# Redesigning a Three-Helix Binder for a Bacterial Topoisomerase Domain, Mutation by Mutation

The target is a Topo IA-type catalytic domain-containing protein from the bacterium Burkholderia ubonensis, possibly one domain of a longer chain. Enzymes of this family relax DNA by cutting one strand at a time. The structures and outcomes below are all computed, not measured, and real binding may differ.

Target sequence: MCNSEPRLAHTLFSIQREAAVRFRYDPAATLADLHVLYERGLVSYPRTECGYLPDDQFKAAGKLVKALRGVVRVEGAQSFTVNHKFKGPAWNDARVYEHHGISPTPAGTLALVGLSDAQVNLYLLVCEAFLKLFEAPPS

The starting design is a minibinder of 76 residues.

Starting design: QEEDDESKREFLRQLERMMRVLGIRLNLLLDEDPEKAAELFKAIVPILKEKAEEYPEFREEIEAMEEAAKEIYKKQ

Predicted starting complex, target first:
């Protein structure tokens, strides 16, 4: 398998595609549900073409990685190793334009009541892509 | 009959996914705002007990989800 593409956070297009593949979600409905997640403070702004993330957010990511670890399942992860200190290619200020890649928010919130099944699934897709950014290469 | 079994398994998978989201946010709240973490935890437990009564064929699985949430709350 070719691994030449950098592993990035979701763009709007990539999460719409993944949601269509895994859940058969309509792209317009996916955007609407992502907007609900954004308004509730659960994910960053979803209308982005960029999967890169600002460098200063890497320094703050440790709490988020700790919270995701052991709760988020990554398919095919028999040798998967999460290393919160692994700074992969997604963390790059120079490649961030108007908006950065979609990521889960690091601050806690109680605004979880009434999430639909689709909103739950989309939140986990955002978290899965984010956690994969910390997958260390096999030694 | 096979469609009914698959629908019941899909319900359980989706409930587990919801519990993972709640667990992530519970982990984050425990560090930042323990009062709101307690509020979230208190909201989770009755929901799971109601689901275990509604779907007694999944009682063991749903009770395991409740125990997992309790472990998150006690560890953080």
């Amino acid at each position: 398998m070719c691994n030449s593409e950098p592993r990035l956070a979701h763009t709007l297009f990539s999460i719409q595609r993944e949601a269509a593949v895994r859940f058969r979600y309509d792209p317009a409905a996916t955007l609407a549900d992502l907007h609900v997640l954004y308004e509730r403070g659960l994910v960053s702004y979803p209308r982005t073409e960029c999967g890169y993330l600002p460098d200063d957010q890497f320094k703050a990511a440790g709490k988020l990685v700790k919270a995701l670890r052991g709760v988020v399942r990554v398919e095919g992860a028999q040798s998967f190793t999460v290393n919160h200190k692994f700074k992969g290619p997604a963390w790059n200020d120079a490649r961030v334009y108007e908006h950065h890649g979609i990521s889960p928010t690091p601050a806690g919130t109680l605004a979880l009541v009434g999430l639909s099944d689709a909103q739950v699934n989309l939140y986990l897709l955002v978290c899965e892509a984010f956690l994969k950014l910390f997958e260390a290469p096999p030694s | 009959q096979e469609e009914d079994d698959e629908s019941k398994r899909e319900f359980l998978r989706q409930l587990e996914r919801m519990m993972r989201v709640l667990g992530i946010r519970l982990n984050l709240l425990l560090d930042e705002d323990p009062e709101k973490a307690a509020e979230l935890f208190k909201a989770i437990v009755p929901i799971l007990k109601e689901k275990a009564e509604e779907y007694p064929e999944f009682r063991e699985e749903i009770e395991a989800m409740e125990e997992a949430a309790k472990e998150i709350y006690k560890k953080q």

Most of its contacts come from helix 1, with a little help from helix 2. At one end of helix 1, the binder's Q14 hydrogen-bonds to the target's N121 and to the backbone of D117, while E16 forms a salt bridge with R73. Further along, V21 and I24 sit against a greasy patch that includes the target's L68, V71, V120 and Y123. Next, L28 rests on L64, A67 and P106, and L29 on G108 and T109. R25 reaches the loop residues T105 and A107 as well as Y123. From helix 2, L40 touches L110 and L112.

Each candidate below is compared with the template, meaning the best design so far. A candidate becomes the new template only if it is predicted to bind better.

## Q14R, R25T and L29V

The first candidate carries three mutations in helix 1, and it brings a large predicted loss. In the template, Q14 bonds with the target's D117 and N121, R25 makes several hydrogen bonds around T105, A107 and Y123, and L29 covers G108 and T109. With all three changed, the model finds no placement of the binder it can trust, so there are no new contacts to compare. R25T and L29V both shorten a side chain, which may weaken the grip on the loop, but the three effects can't be separated.

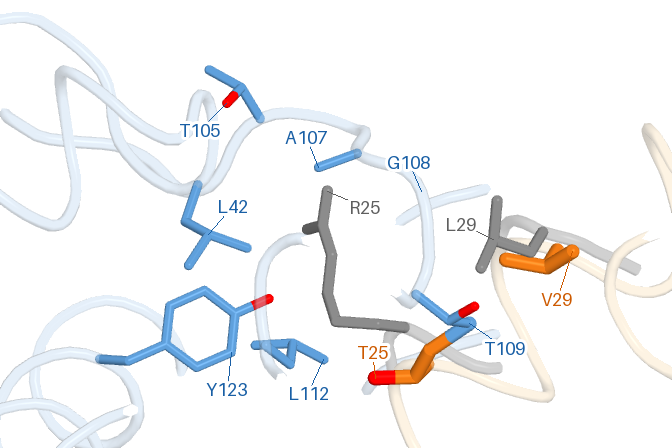
R25T and L29V near the target's L42, T105, A107, G108, T109, L112 and Y123, with old side chains in gray, new ones in orange and target residues in blue. Only one of the repeated predictions is pictured each time, with dashes for its possible hydrogen bonds; the discussion ignores those that don't recur across predictions.

## M18R

This single mutation gives a plain predicted gain, and R18 is carried forward. M18 lies in helix 1, where it touches only the target's V120. R18 keeps that contact and adds a salt bridge with D117 and a hydrogen bond to the backbone of L115. A positive side chain beside a negative target residue is a natural match, which probably accounts for the improvement.

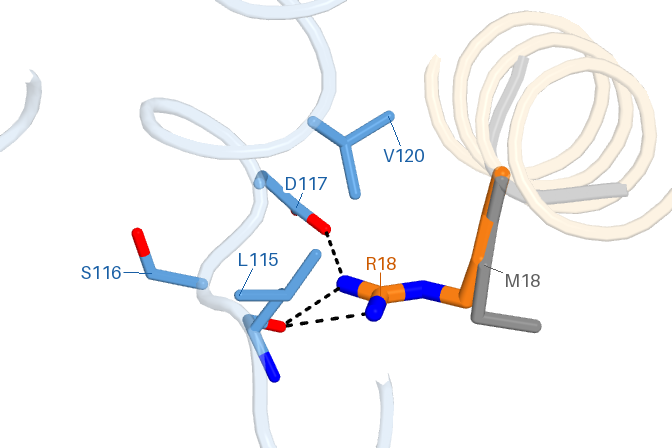
M18R beside the target's L115, S116, D117 and V120.

## Q14H, R17N and L28Y

Three helix 1 mutations arrive together, and the result is a large predicted loss. H14 still touches the target's D117 but gives up both of Q14's hydrogen bonds. N17 keeps R17's contact with L124 and gains a hydrogen bond to N121. Y28 trades L64 for K63, stays on A67 and P106, and bonds to the backbone of P106. Elsewhere, E16 loses its salt bridge with R73. The lost polar contacts may matter, but this candidate alone can't say which mutation does the most harm.

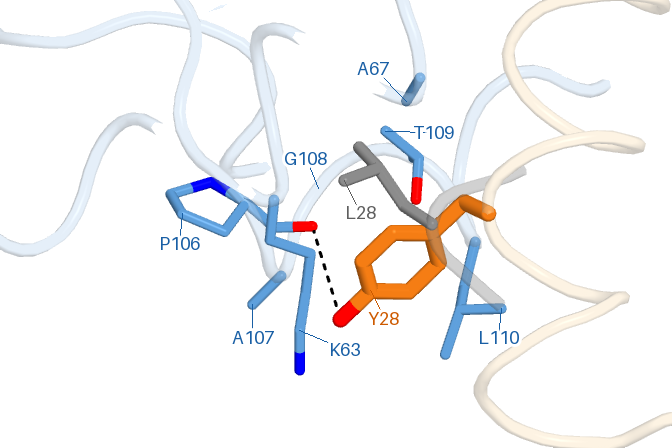
L28Y among the target's K63, A67, P106, A107, G108, T109 and L110.

## Q14K, E16A and L28E

Here too the predicted loss is large. The template's Q14 bonds with the target's D117 and N121, E16 pairs with R73, and L28 is buried against L64, A67 and P106. The candidate has no dependable predicted placement, so its own contacts are unknown. E16A removes a charge that suits R73, and L28E puts a charge where the surroundings are largely greasy. Either could contribute, and nothing here divides the blame among the three mutations.

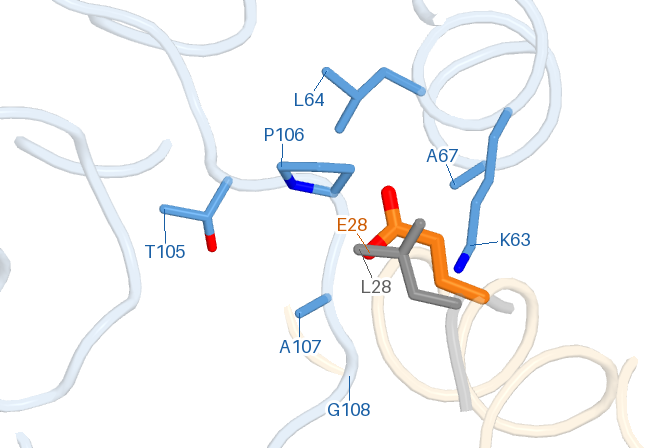
L28E laid onto the earlier design's pose, near the target's K63, L64, A67, T105, P106, A107 and G108.

## R20D

Reversing the charge at position 20 leaves predicted binding about where it was. R20, in helix 1, lies against the target's V71 and R73, although it and R73 are both positive. D20 stays on V71 and forms a salt bridge with R73 instead. On paper that is a better electrostatic match, yet it brings no predicted benefit, and the contacts don't show why. The template keeps R20.

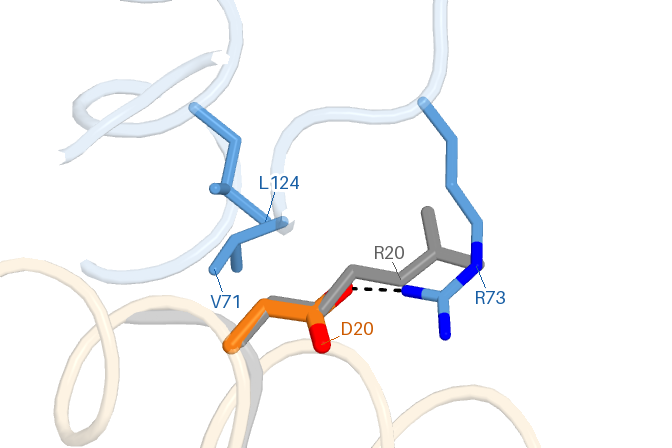
R20D facing the target's V71, R73 and L124.

## L28Y alone

This mutation, seen earlier in company, is now tested by itself, and it gives a plain predicted loss. L28 fits against the target's L64, A67 and P106, but Y28 holds on to P106 only. Its neighbors suffer as well: I24 loses Y123, while R25 loses L42 and a hydrogen bond to the backbone of T105. The larger, partly polar tyrosine seems to suit this spot less well than leucine. The loss is smaller than that of the earlier trio, so L28Y may explain part of that result but probably not all of it.

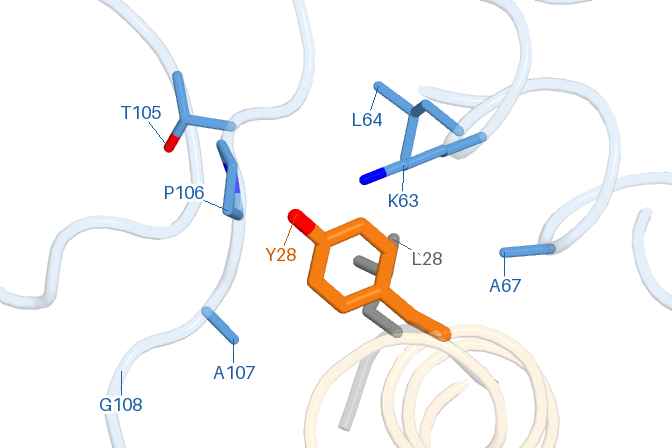
L28Y by the target's K63, L64, A67, T105, P106, A107 and G108.

## I24T

One small change in the middle of helix 1 produces a large predicted loss. I24 sits in a greasy patch formed by the target's L68, V71, V72 and Y123. T24 still reaches all of these except V72, so the list of contacts looks nearly intact. Threonine, however, is smaller and more polar than isoleucine, and it probably fills this patch less well.

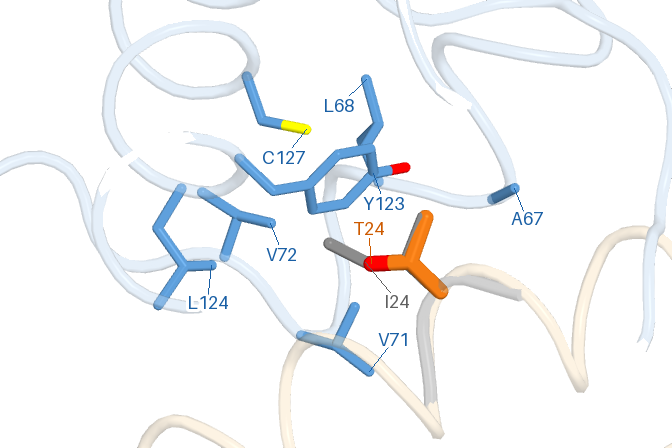
I24T with the target's A67, L68, V71, V72, Y123, L124 and C127.

## R20Q

Position 20 returns, this time with a neutral side chain, and the prediction is essentially unchanged. Q20 keeps R20's contact with the target's V71, adds L124, and hydrogen-bonds to the backbone of R73. The like-charge pairing with R73 is gone, but as with R20D, removing it doesn't improve the prediction. This position seems to tolerate positive, negative and neutral side chains alike.

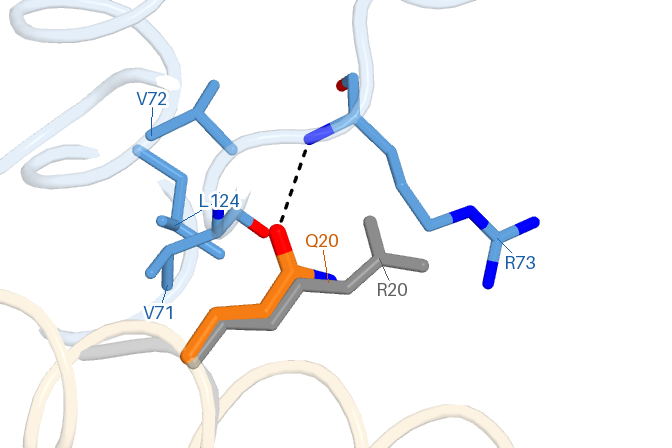
R20Q near the target's V71, V72, R73 and L124.

## R25Q

This candidate shows a plain predicted gain, and Q25 joins R18 in the template. R25 spreads over the target's L42, L112 and Y123, with hydrogen bonds to T105, Y123 and the backbone of T105 and A107. Q25 makes fewer contacts: it keeps L42, L112 and the bond to Y123, and adds one to the backbone of T109. L28 also picks up G108, while E16 loses its salt bridge with R73. A count of contacts wouldn't predict this outcome. One possible reason is that a neutral polar side chain sits more easily than a full charge between greasy residues such as L42 and L112.

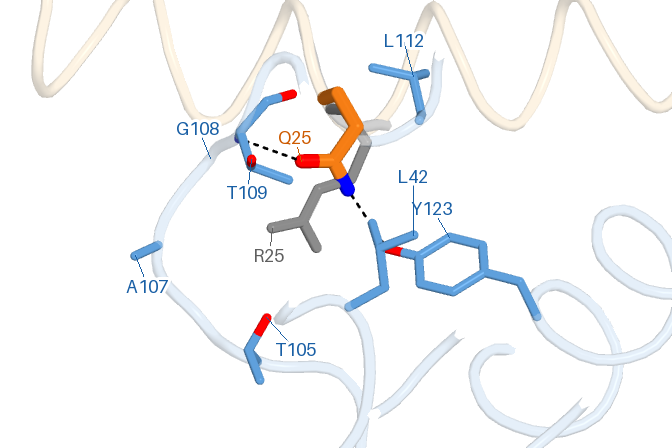
R25Q surrounded by the target's L42, T105, A107, G108, T109, L112 and Y123.

## I24W

Tryptophan at position 24 leads to a large predicted loss. I24 again starts on the target's L68, V71, V72 and Y123. W24 keeps L68 but otherwise turns to L124, C127 and L131, and the whole binder shifts in its predicted placement. R17 gains F23, yet R20 loses V71, and both L28 and L29 lose G108. W24 has plenty of greasy contacts, so the likely problem is its bulk. Together with I24T, this suggests that the patch wants a greasy side chain of moderate size.

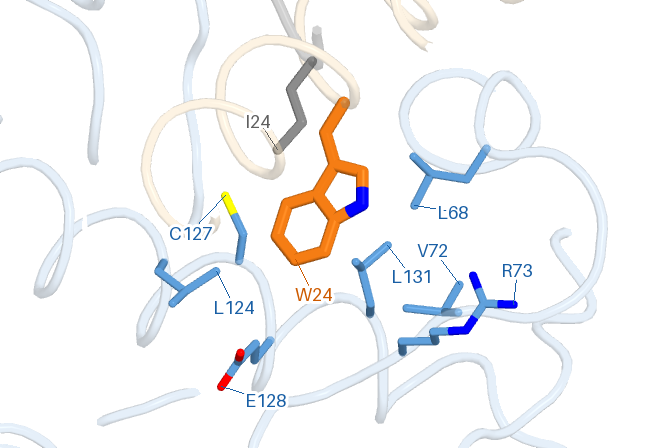
I24W with the target's L68, V72, R73, L124, C127, E128 and L131.

## L29H

Histidine in place of L29 gives another large predicted loss. L29 covers the target's G108 and T109. H29 hydrogen-bonds to the backbone of G108 but loses the packing on both residues. Nearby, Q25 drops its bond to the backbone of T109, L28 moves off G108, and E39 in helix 2 leaves L110. A polar ring appears to be a poor substitute for a greasy side chain here, even with a new hydrogen bond.

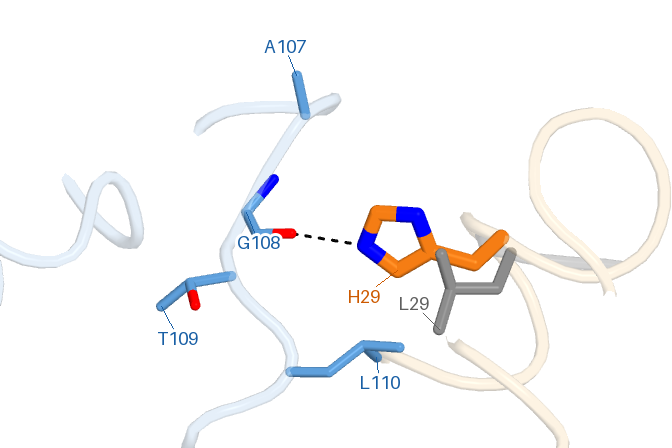
L29H against the target's A107, G108, T109 and L110.

## L40I

Moving to helix 2, this mutation makes almost no predicted difference. L40 rests on the target's L110, and I40 does the same. Away from the site, E16 regains its salt bridge with R73, while L29 loses T109. Leucine and isoleucine are equally greasy and the same size, so a neutral outcome is no surprise.

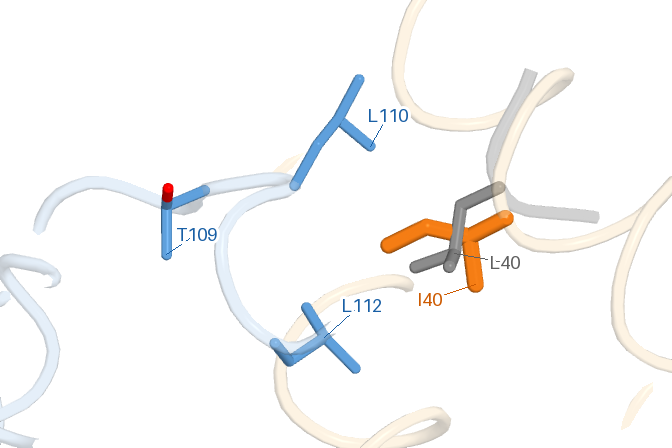
L40I near the target's T109, L110 and L112.

## K36A

Trimming K36 to alanine also leaves the prediction roughly level. K36, in helix 2, touches only the target's L110, and the much smaller A36 still does. E16 again recovers its salt bridge with R73, without any predicted benefit. The long, charged side chain of K36 seems to add little at this edge.

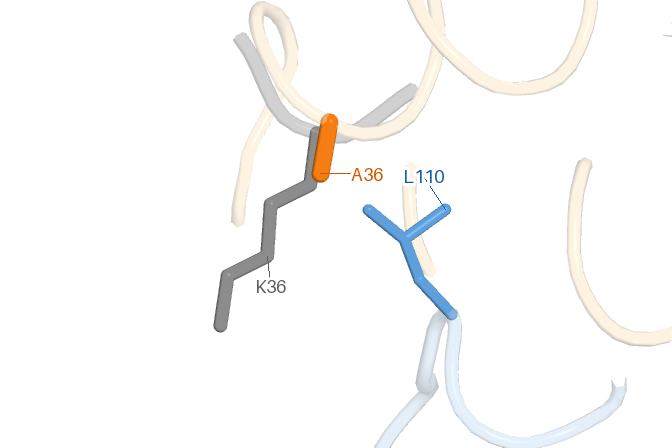
K36A beside the target's L110.

## E61Q

The next mutation is in helix 3, and predicted binding holds steady. Neither E61 nor Q61 makes a lasting contact with the target. Losing a negative charge away from the interface would be expected to matter little.

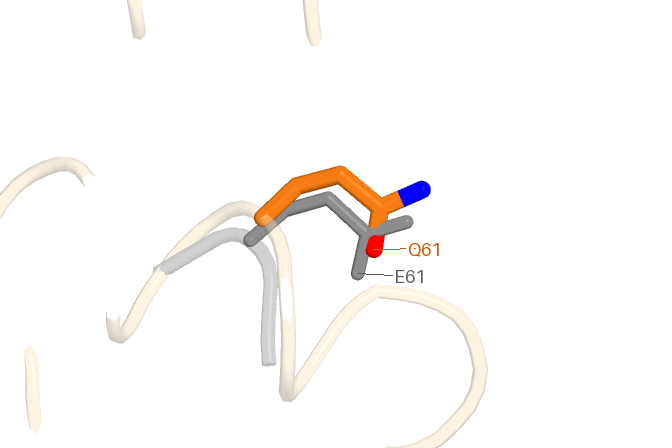
E61Q, with no target residue close enough to be drawn.

## E32A

Near the end of helix 1, this mutation has no real predicted effect. E32 hydrogen-bonds to the backbone of the target's G108, and A32 makes no steady contact at all. In this template, then, that bond appears to contribute little, and the template keeps E32.

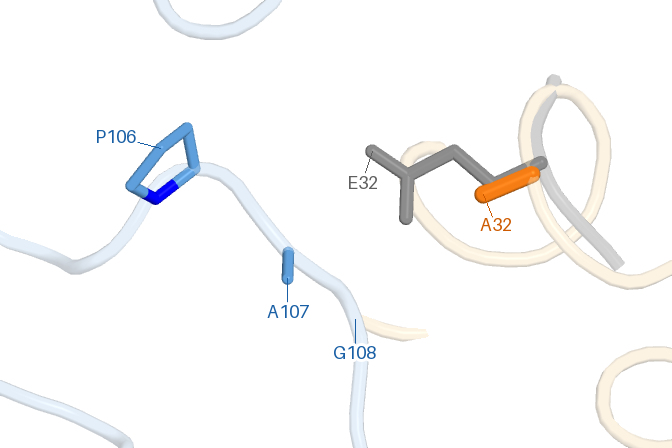
E32A by the target's P106, A107 and G108.

## L22A, N27F and E50R

This trio brings a plain predicted gain, and all three mutations enter the template. In helix 1, A22 makes only slight contact with the target's L112, where L22 had packed more firmly. F27 gives up N27's hydrogen bond to the backbone of A67 but covers both K66 and A67. In helix 2, position 50 makes no steady contact before or after. Meanwhile, the binder's V21 and L40 both gain L112, perhaps using room left by the smaller A22. The three mutations aren't tested singly here, so the credit stays shared.

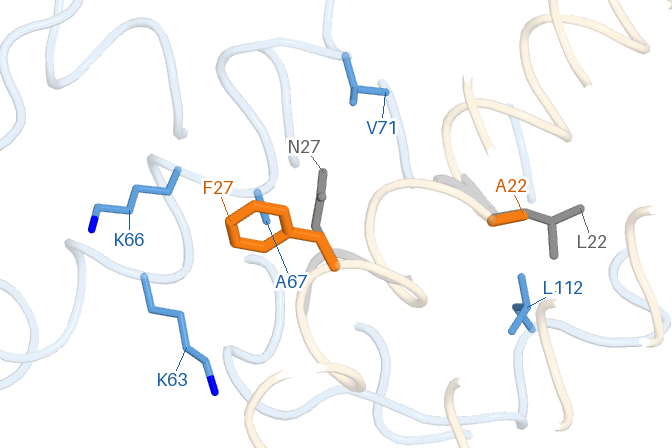
N27F and L22A near the target's K63, K66, A67, V71 and L112.

## L29H on the updated template

The same mutation is tried in the new setting, and it brings a plain predicted loss, less severe than before. H29 keeps the target's G108 but loses T109. Q25 again loses its bond to the backbone of T109, L28 leaves G108, and E32 leaves A107. Two different templates now point the same way: leucine seems to suit this spot better than histidine.

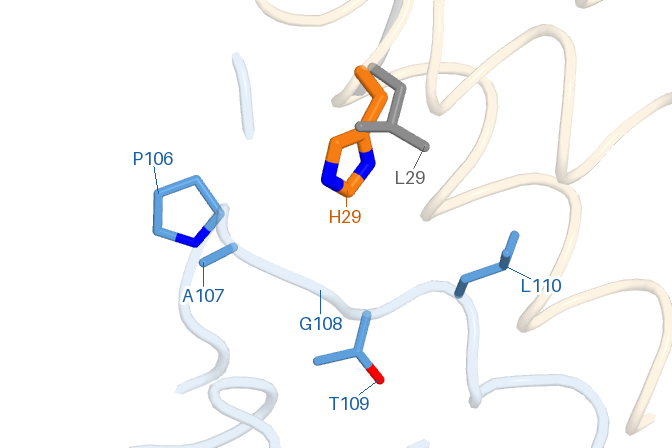
L29H with the target's P106, A107, G108, T109 and L110.

## The final design

The best design carries M18R, L22A, R25Q, N27F and E50R, and its predicted gain over the starting design is large.

Final design: QEEDDESKREFLRQLERRMRVAGIQLFLLLDEDPEKAAELFKAIVPILKRKAEEYPEFREEIEAMEEAAKEIYKKQ

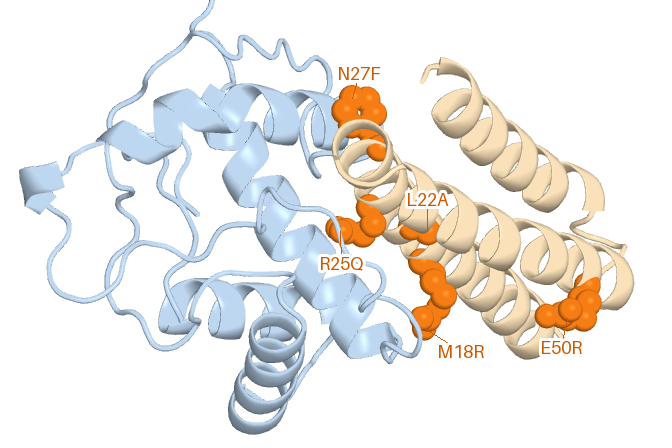
The whole final complex, with the target in pale blue, the binder in pale orange, and the side chains that differ from the start as orange spheres.

## What this target wants from a binder

The predictions favor a helix whose center is greasy and well fitted. Position 24 carries much of the interface and favors isoleucine, since threonine and tryptophan both bring large predicted losses. Position 28 favors leucine over tyrosine against the target's L64, A67 and P106; glutamate also looks unpromising there, though it was tried only alongside other mutations. Position 29 favors leucine over histidine beside G108 and T109.

Around that center, polar groups are favored where they have a clear partner. Arginine at position 18 suits the target's D117, and glutamine at position 25 is preferred to arginine near Y123 and T109. Keeping Q14, which bonds with D117 and N121, is the cautious choice: every candidate that changes it is predicted to do much worse, but always with other mutations present. Phenylalanine at 27 and alanine at 22 are promising as a pair, though they arrived together with E50R and their separate effects are unknown.

Some positions leave more freedom. Position 20 accepts either charge or none, and 36, 40 and 61 each tolerate the one change tried. Position 32 did too, but in the final design E32 also forms a salt bridge with the target's K63, so that freedom may no longer hold. What the predictions advise against is putting polar or oversized side chains into the greasy center, or expecting every added hydrogen bond or salt bridge to improve binding.